The target was the anti-sigma F factor antagonist of Symbiobacterium thermophilum.

Target sequence: MSSMEYELVGQSLIVRLSGELDLVAAARFKETVEDIMDRRPVRHLYVNLARVTFVDSAFLGALFGRYRRITREGGRVGVIGVPPQVRSALEFSGVFRTMEEFRSEQEALSADRAGSGAGEGAV

Starting minibinder: MTRRERIEALMRSQVRENIEWVRFLRERGIDLSEYLAESLRRFYYLLTYMMPEEDARRVFERIVAE

Predicted complex (target, then binder):
Amino acid sequence: MSSMEYELVGQSLIVRLSGELDLVAAARFKETVEDIMDRRPVRHLYVNLARVTFVDSAFLGALFGRYRRITREGGRVGVIGVPPQVRSALEFSGVFRTMEEFRSEQEALSADRAGSGAGEGAV
Amino acid sequence: MTRRERIEALMRSQVRENIEWVRFLRERGIDLSEYLAESLRRFYYLLTYMMPEEDARRVFERIVAE
């Protein structure tokens, strides 16, 4: 069983997940994130795993597809609050070789402000 | 589309994502062959819960061949 909440802060989409992340959670995650990205200006994706108890490769596949989409357009993907019981799965799958790890949502959002620079002019 | 057909479509999608991820990292010098093997084994195992093993094998082989 799993649940999902999300919040868009500027161009940073925070997704908060809990429970066991399996094929059903993968479907919900993919559909929700793609729908938001199709309608809103999402540049960065941060996934809060603090309340997650289990993750499998079905869910990880959905994360990887979103990673590739976000980073293709120059954005960042991060994971927040990785609990000990899922850390090995994330290491095994290459998450820590590609995505940033944050201890809190505030830390992730602070990295955005530091990295986004005020002088961009925006497109 | 039935619930079973929907689940099979989702599974195919996630198998494709995992294969592409492993390929993506291999191009960057990172070998996830063991992750992929474990991932595919778990997808196959899930199929055997949904259908007779002979059918699961055929579905799995088709998904992987794509």
């Amino acid at each position: 069983m799993s649940s999902m909440e999300y919040e868009l802060v500027g161009q940073s989409l925070i997704v908060r997940l809990s429970g066991e992340l399996d094929l059903v959670a993968a479907a919900r995650f993919k559909e929700t994130v793609e729908d938001i990205m199709d309608r809103r200006p999402v540049r960065h994706l941060y996934v809060n795993l603090a309340r997650v108890t289990f993750v499998d490769s079905a869910f990880l596949g959905a994360l990887f597809g979103r990673y590739r989409r976000i980073t293709r357009e120059g954005g960042r993907v991060g994971v927040i609050g990785v609990p000990p019981q899922v850390r090995s799965a994330l290491e095994f799958s290459g998450v820590f070789r590609t995505m940033e790890e944050f201890r809190s949502e505030q830390e992730a959002l602070s990295a955005d402000r530091a990295g986004s620079g005020a002088g961009e002019g925006a497109v | 589309m039935t619930r079973r057909e929907r689940i099979e479509a989702l599974m195919r999608s996630q198998v494709r994502e995992n294969i592409e991820w492993v390929r993506f990292l291999r191009e960057r010098g990172i070998d996830l062959s063991e992750y992929l093997a474990e991932s595919l084994r778990r997808f196959y195992y899930l199929l055997t819960y949904m259908m007779p093993e002979e059918d699961a094998r055929r579905v799995f082989e088709r998904i992987v061949a794509e």

Every structure and every verdict on binding here was computed, and none was measured.

The design bearing Met11 to Trp and Tyr35 to Phe was predicted to bind far worse than the starting binder, which remained the incumbent. Trp11, in the first helix, still lay against target Leu23. Phe35, in the second, kept the tyrosine's contacts with target Ser57, Phe64, Phe92 and Ser93. Binder Gln14 lost target Ala26 and Ala62, but the contacts did not reveal which edit was responsible.

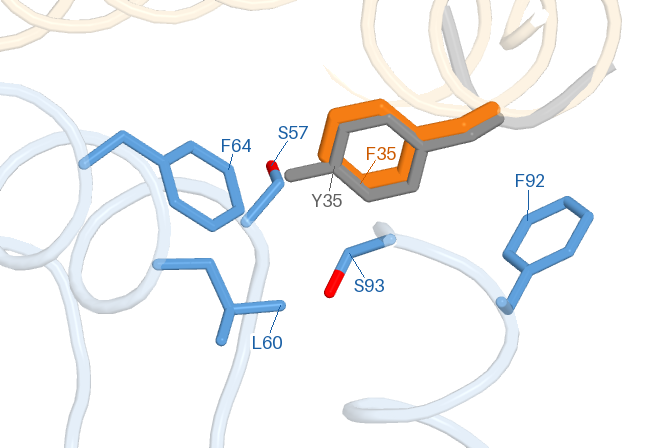
Tyr35 to Phe, with the old side chain in gray, the new in orange, and target Ser57, Leu60, Phe64, Phe92 and Ser93 in blue. Throughout, dashed lines are the polar contacts of just the one model drawn; the description keeps to bonds found in a majority of the models.

The next edit was Gln14 to Arg, and the modelled hold was about as tight as before, so the incumbent stayed. Glutamine had touched target Ala26, Ala58 and Ala62 and hydrogen-bonded to the Ala58 backbone. Arginine kept only the packing against Ala58 and Ala62, and brought its positive charge near target Lys30 and Arg66 without evident cost.

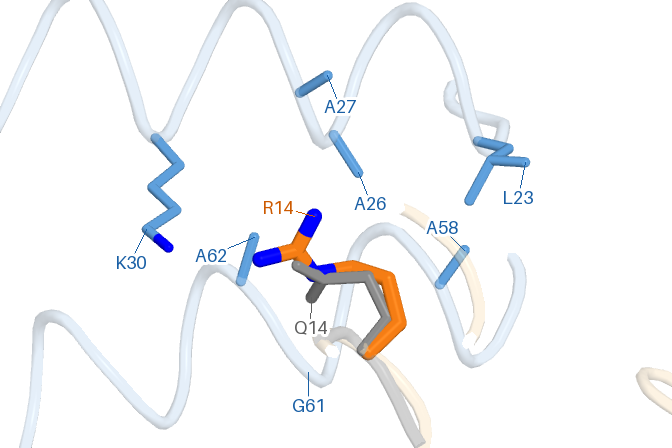
Gln14 to Arg among target Ala26, Lys30, Ala58 and Ala62.

With Arg62 to Glu, predicted affinity was essentially maintained, and the edit was not kept. Neither side chain at this third-helix position made lasting contact with the target, which probably explains why reversing the charge mattered so little.

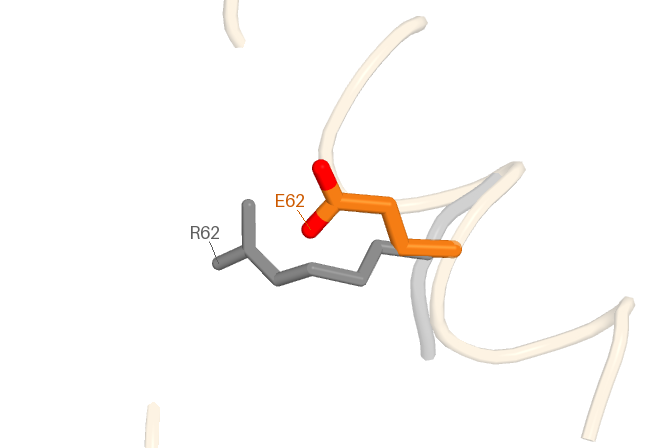
Arg62 to Glu, with no target residue near enough to be drawn.

Under Ile30 to Val, computed affinity held roughly steady and the incumbent stood. This loop residue rested against target Arg97 before and after the edit, suggesting that the extra carbon of isoleucine was dispensable.

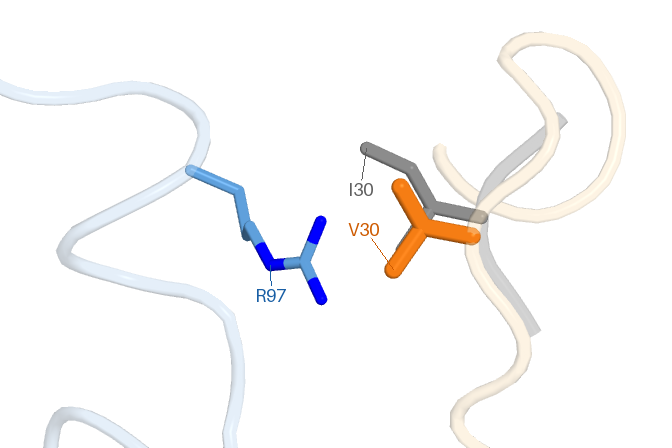
Ile30 to Val beside target Arg97.

Introducing Glu20 to Asp and Leu25 to His decreased predicted affinity, and both edits were dropped. Asp20 preserved the salt bridge to target Arg68, and His25 met target Thr98 as leucine had. The shorter acid may have strained the bridge, or histidine may have been too polar for its site, but the two edits were not separated.

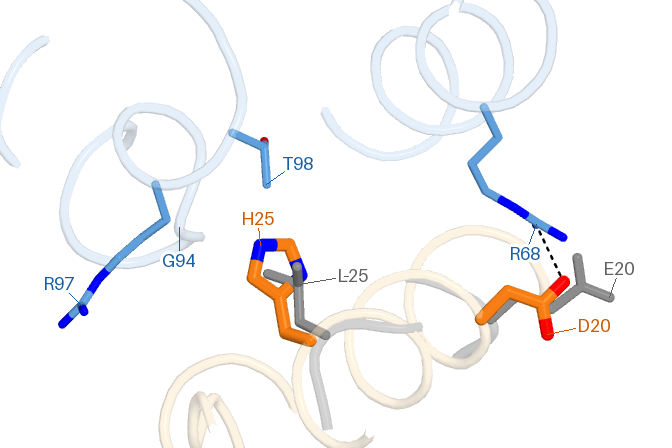
Leu25 to His and Glu20 to Asp, with target Arg68, Gly94, Arg97 and Thr98.

The design carrying Leu25 to Tyr and Tyr35 to Trp was expected to bind far worse than the incumbent and was discarded. Tyr25 extended beyond target Thr98 to Gly94 and Arg97, hydrogen-bonding to Thr98 and the Gly94 backbone. However, Trp35 lost target Phe64, and binder Trp21 lost target Thr98. The larger rings may have crowded the existing packing, at a cost the new bonds could not repay.

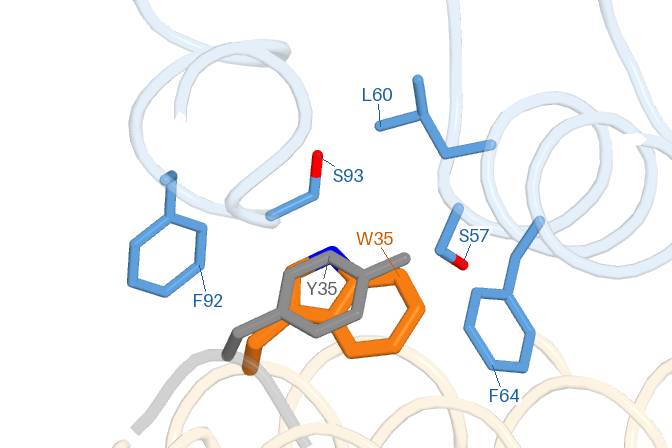
Tyr35 to Trp near target Ser57, Phe64, Phe92 and Ser93.

Trp21 to Phe came next, and the modelled hold was looser, so tryptophan was retained. Phenylalanine still packed against target Phe64, Tyr67 and Thr98, but the hydrogen bond to the target Ser93 backbone was gone. This single edit suggested that the indole NH, perhaps together with the larger ring, supplied something a phenyl group could not.

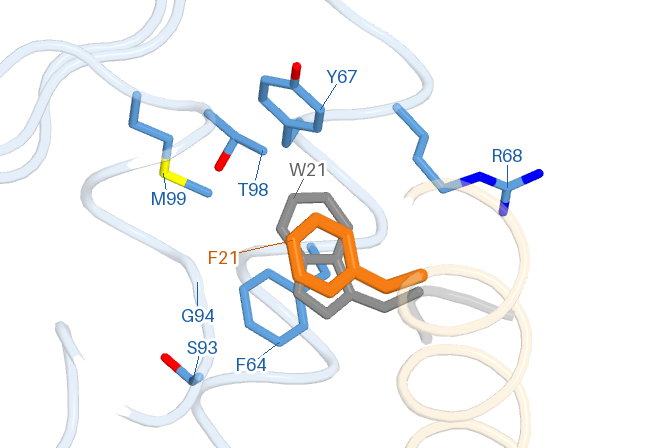
Trp21 to Phe among target Phe64, Tyr67, Ser93 and Thr98.

With Gln14 to Phe and Trp21 to Asp, predicted affinity worsened greatly, and the incumbent was unchanged. Phe14 gave up target Ala58 but spread across Leu23, Ala26, Ala27, Lys30 and Ala62. Asp21 kept target Phe64, lost Tyr67, Thr98 and the Ser93 bond, and instead formed a salt bridge to Arg68 and a hydrogen bond to the Gly65 backbone. Given the preceding design, removal of the indole was the likelier cause.

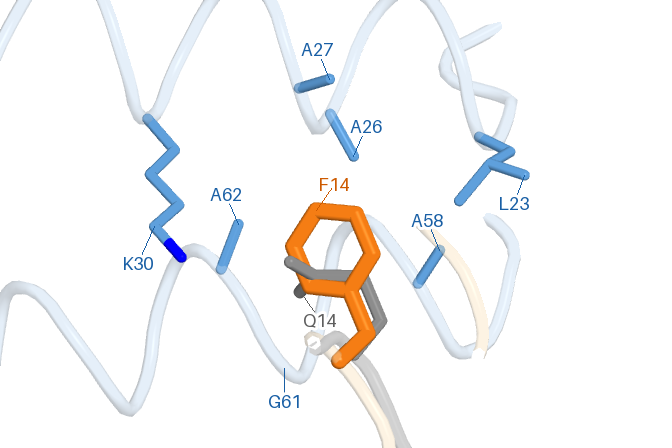
Gln14 to Phe, with target Leu23, Ala26, Ala27, Lys30 and Ala62.

Under Trp21 to Asn, computed affinity went down, and the edit was rejected. Asparagine touched target Phe64 and hydrogen-bonded to Arg68 and the backbones of Gly61 and Gly65, but no longer reached Tyr67, Ser93 or Thr98. Added polar contacts apparently could not replace a broad aromatic surface.

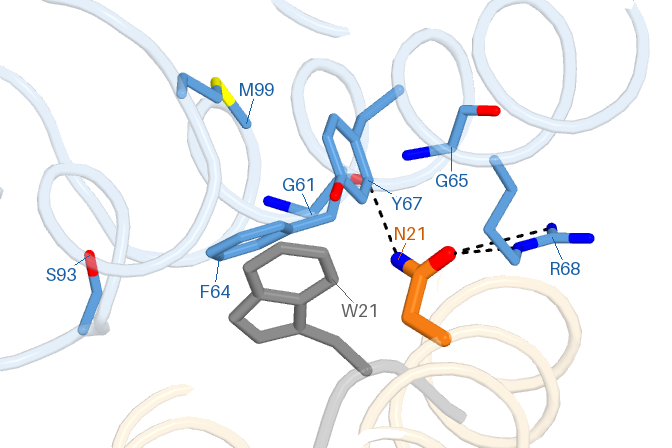
Trp21 to Asn near target Gly61, Phe64, Gly65 and Arg68.

Introducing Glu34 to Asp and Phe43 to Asp left predicted affinity about the same, and neither edit was adopted. Position 34 remained against target Phe92. Asp43 lost the ring's contact with target Ala58 and only grazed Ser57, while binder Arg42 gained a salt bridge to target Asp56. That bridge may have offset the packing lost here and at binder Met11 and Gln14.

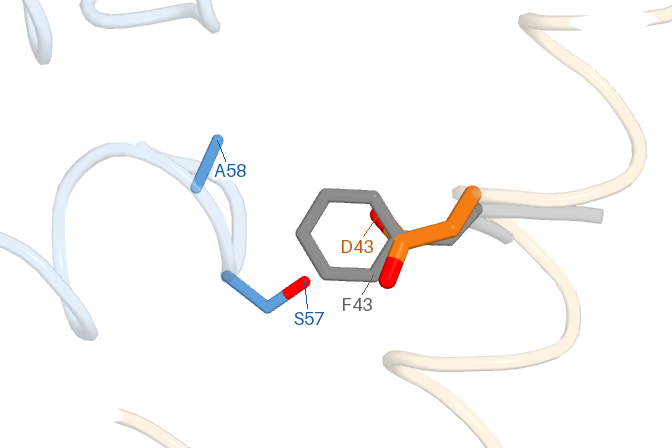
Phe43 to Asp beside target Ser57 and Ala58.

The design bearing Gln14 to Glu and Trp21 to Ser was predicted to bind far worse than the incumbent, which stayed in place. It could not be positioned reliably on the target, so its contacts offered no explanation. The outcome agreed with the earlier replacements of Trp21, although the new charge at binder position 14 may have contributed.

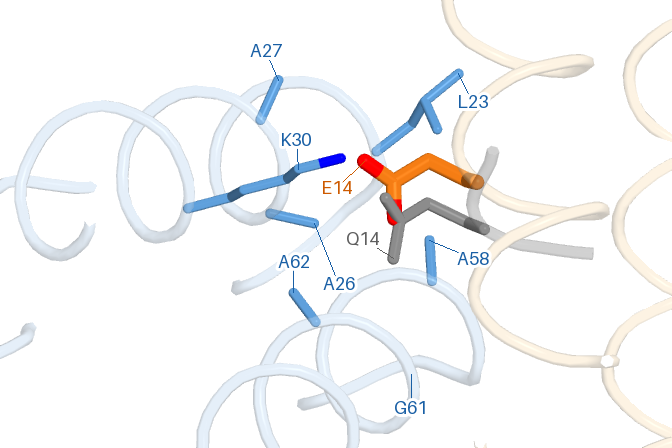
Gln14 to Glu, with target Ala26, Lys30, Ala58 and Ala62.

The next edits were Trp21 to Asp and Ile30 to Glu; the modelled hold was far looser, and both were discarded. The model again settled on no dependable arrangement, so any pairing of Glu30 with the isoleucine's former partner, target Arg97, could not be assessed. Loss of the tryptophan was once more a plausible cause.

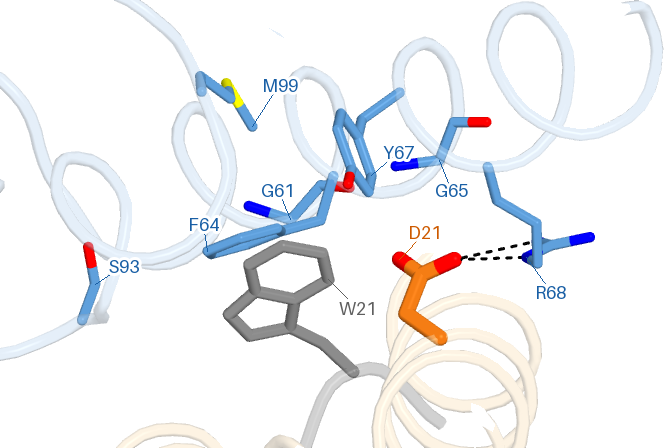
Trp21 to Asp, with target Phe64, Tyr67, Arg68 and Ser93.

With Gln14 to Phe and Tyr45 to Lys, predicted affinity improved, and this design became the incumbent. Phe14 forfeited the backbone hydrogen bond but kept target Ala26, Ala58 and Ala62 and added Leu23, Ala27 and Lys30. Alanines leave a shallow, nonpolar surface on which a ring can lie, and this time binder Trp21 was intact. Position 45 had no persistent target contact as either residue, so Phe14 was the likelier contributor, though neither edit was tested alone.

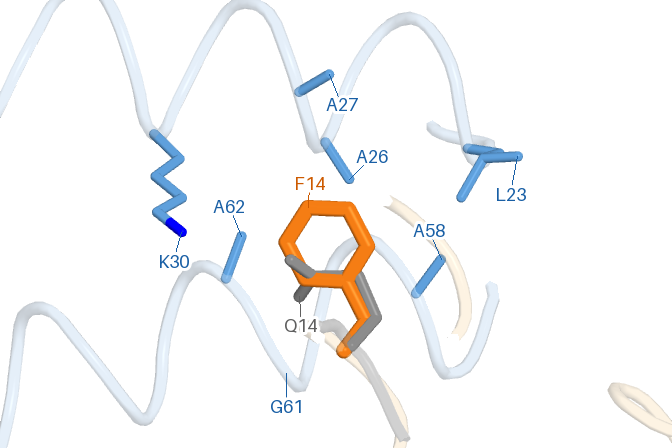
Gln14 to Phe among target Leu23, Ala26, Ala27, Lys30, Ala58 and Ala62.

Under Phe24 to Met and Ile30 to Val, computed affinity fell below that of the new incumbent, and the pair was dropped. Met24 kept target Tyr67 and added Arg68, and Val30 stayed on target Arg97, but binder Leu10, Met11 and Phe14 each lost some packing. Because Ile30 to Val had been neutral in the starting binder, suspicion fell on the loss of aromatic pairing with target Tyr67.

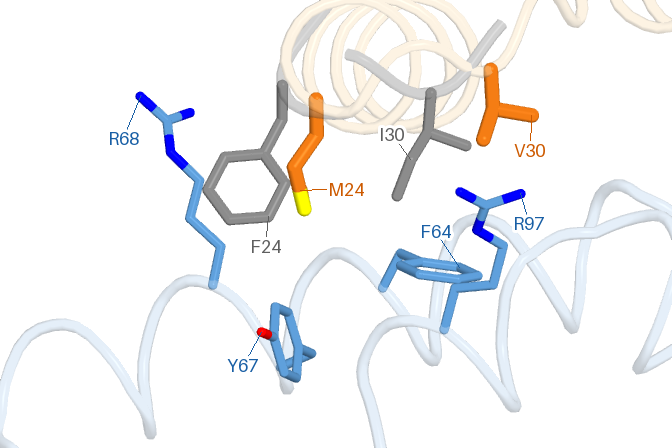
Phe24 to Met and Ile30 to Val near target Phe64, Tyr67, Arg68 and Arg97.

Introducing Leu25 to Phe and Tyr35 to Thr sharply decreased predicted affinity, and neither edit was kept. Phe25 reached target Phe64 and Gly94 as well as Thr98. Thr35, however, made no stable contact where tyrosine had spanned target Leu60, Phe64, Phe92 and Ser93. Vacating that largely hydrophobic patch was probably costly, although the bulk of Phe25 may also have interfered.

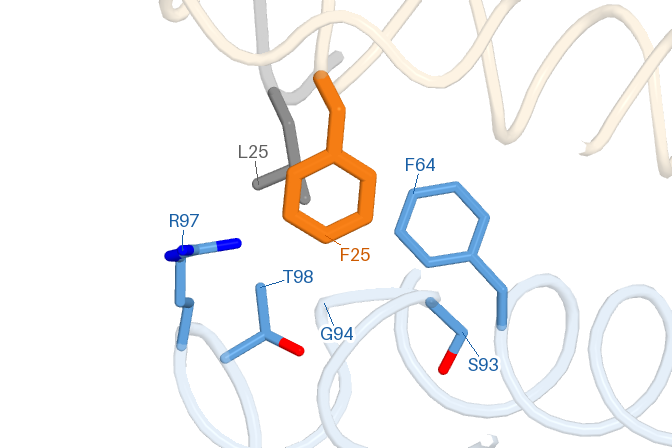
Leu25 to Phe beside target Phe64, Gly94 and Thr98.

The design bearing Met11 to Val was predicted to bind better than the incumbent and replaced it, carrying Phe14 and Lys45 forward. Methionine had packed against target Leu23, whereas valine only brushed it, and binder Ser39 gained a hydrogen bond to target Ser57. A smaller side chain may have let the helices settle more favorably, but the local contacts alone did not explain the gain.

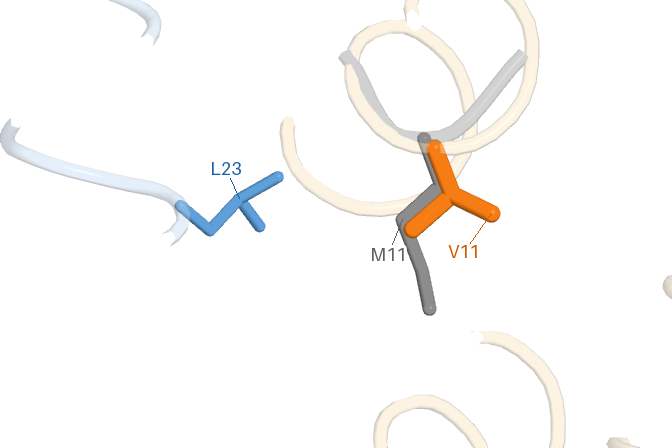
Met11 to Val beside target Leu23.

Tyr35 to Phe was then made alone; the modelled hold was looser, and tyrosine was retained. The ring still met target Leu60, Phe64, Phe92 and Ser93, while binder Leu25 lost target Thr98 and binder Glu38 lost target Phe92. The hydroxyl thus appeared to matter, although no hydrogen bond from it to the target was identified. Its absence may also have accounted for part of the loss when this edit accompanied Met11 to Trp.

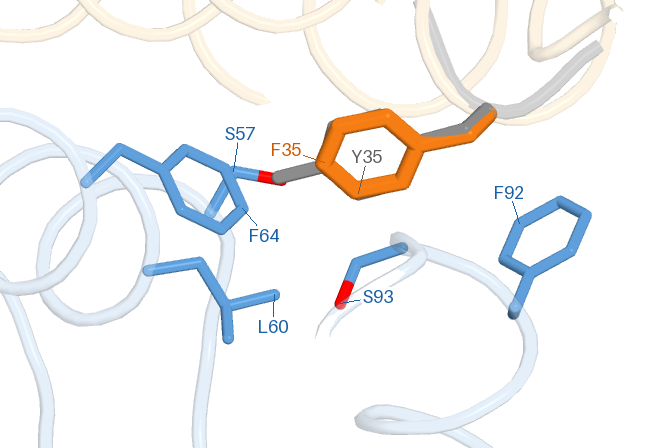
Tyr35 to Phe among target Leu60, Phe64, Phe92 and Ser93.

The best design overall combined Met11 to Val, Gln14 to Phe and Tyr45 to Lys. It was predicted to bind far better than the starting binder, and its interface was modelled with confidence.

Final minibinder: MTRRERIEALVRSFVRENIEWVRFLRERGIDLSEYLAESLRRFYKLLTYMMPEEDARRVFERIVAE

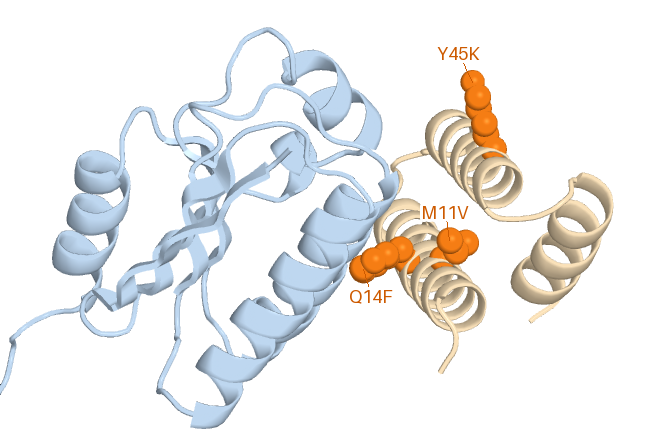
The final complex, with the target in pale blue, the binder in pale orange, and the side chains that differ from the start as orange spheres.

Taken together, the predictions favored an interface carried by aromatic residues on the binder's first two helices. Position 21 called for tryptophan, covering target Phe64, Tyr67 and Thr98 and bonding to the Ser93 backbone. Position 35 called for tyrosine, against target Leu60, Phe64 and Phe92. Every design that replaced either one lost predicted affinity, even with another aromatic residue. The small valine was preferred to methionine at position 11. On the weaker evidence of paired edits, phenylalanine suited position 14, over the target's alanine-rich patch, and position 24, beside target Tyr67, while leucine was the safest choice at position 25.

Around this core, the best design had salt bridges from binder Glu17 to target Arg66 and Arg68, and from binder Glu20 to target Arg68. Binder positions 30, 34, 43 and 62 each tolerated an edit without benefit. The predictions argued against trading the core rings for small polar or charged residues, even where new hydrogen bonds or salt bridges formed, and against enlarging positions 25 and 35 together.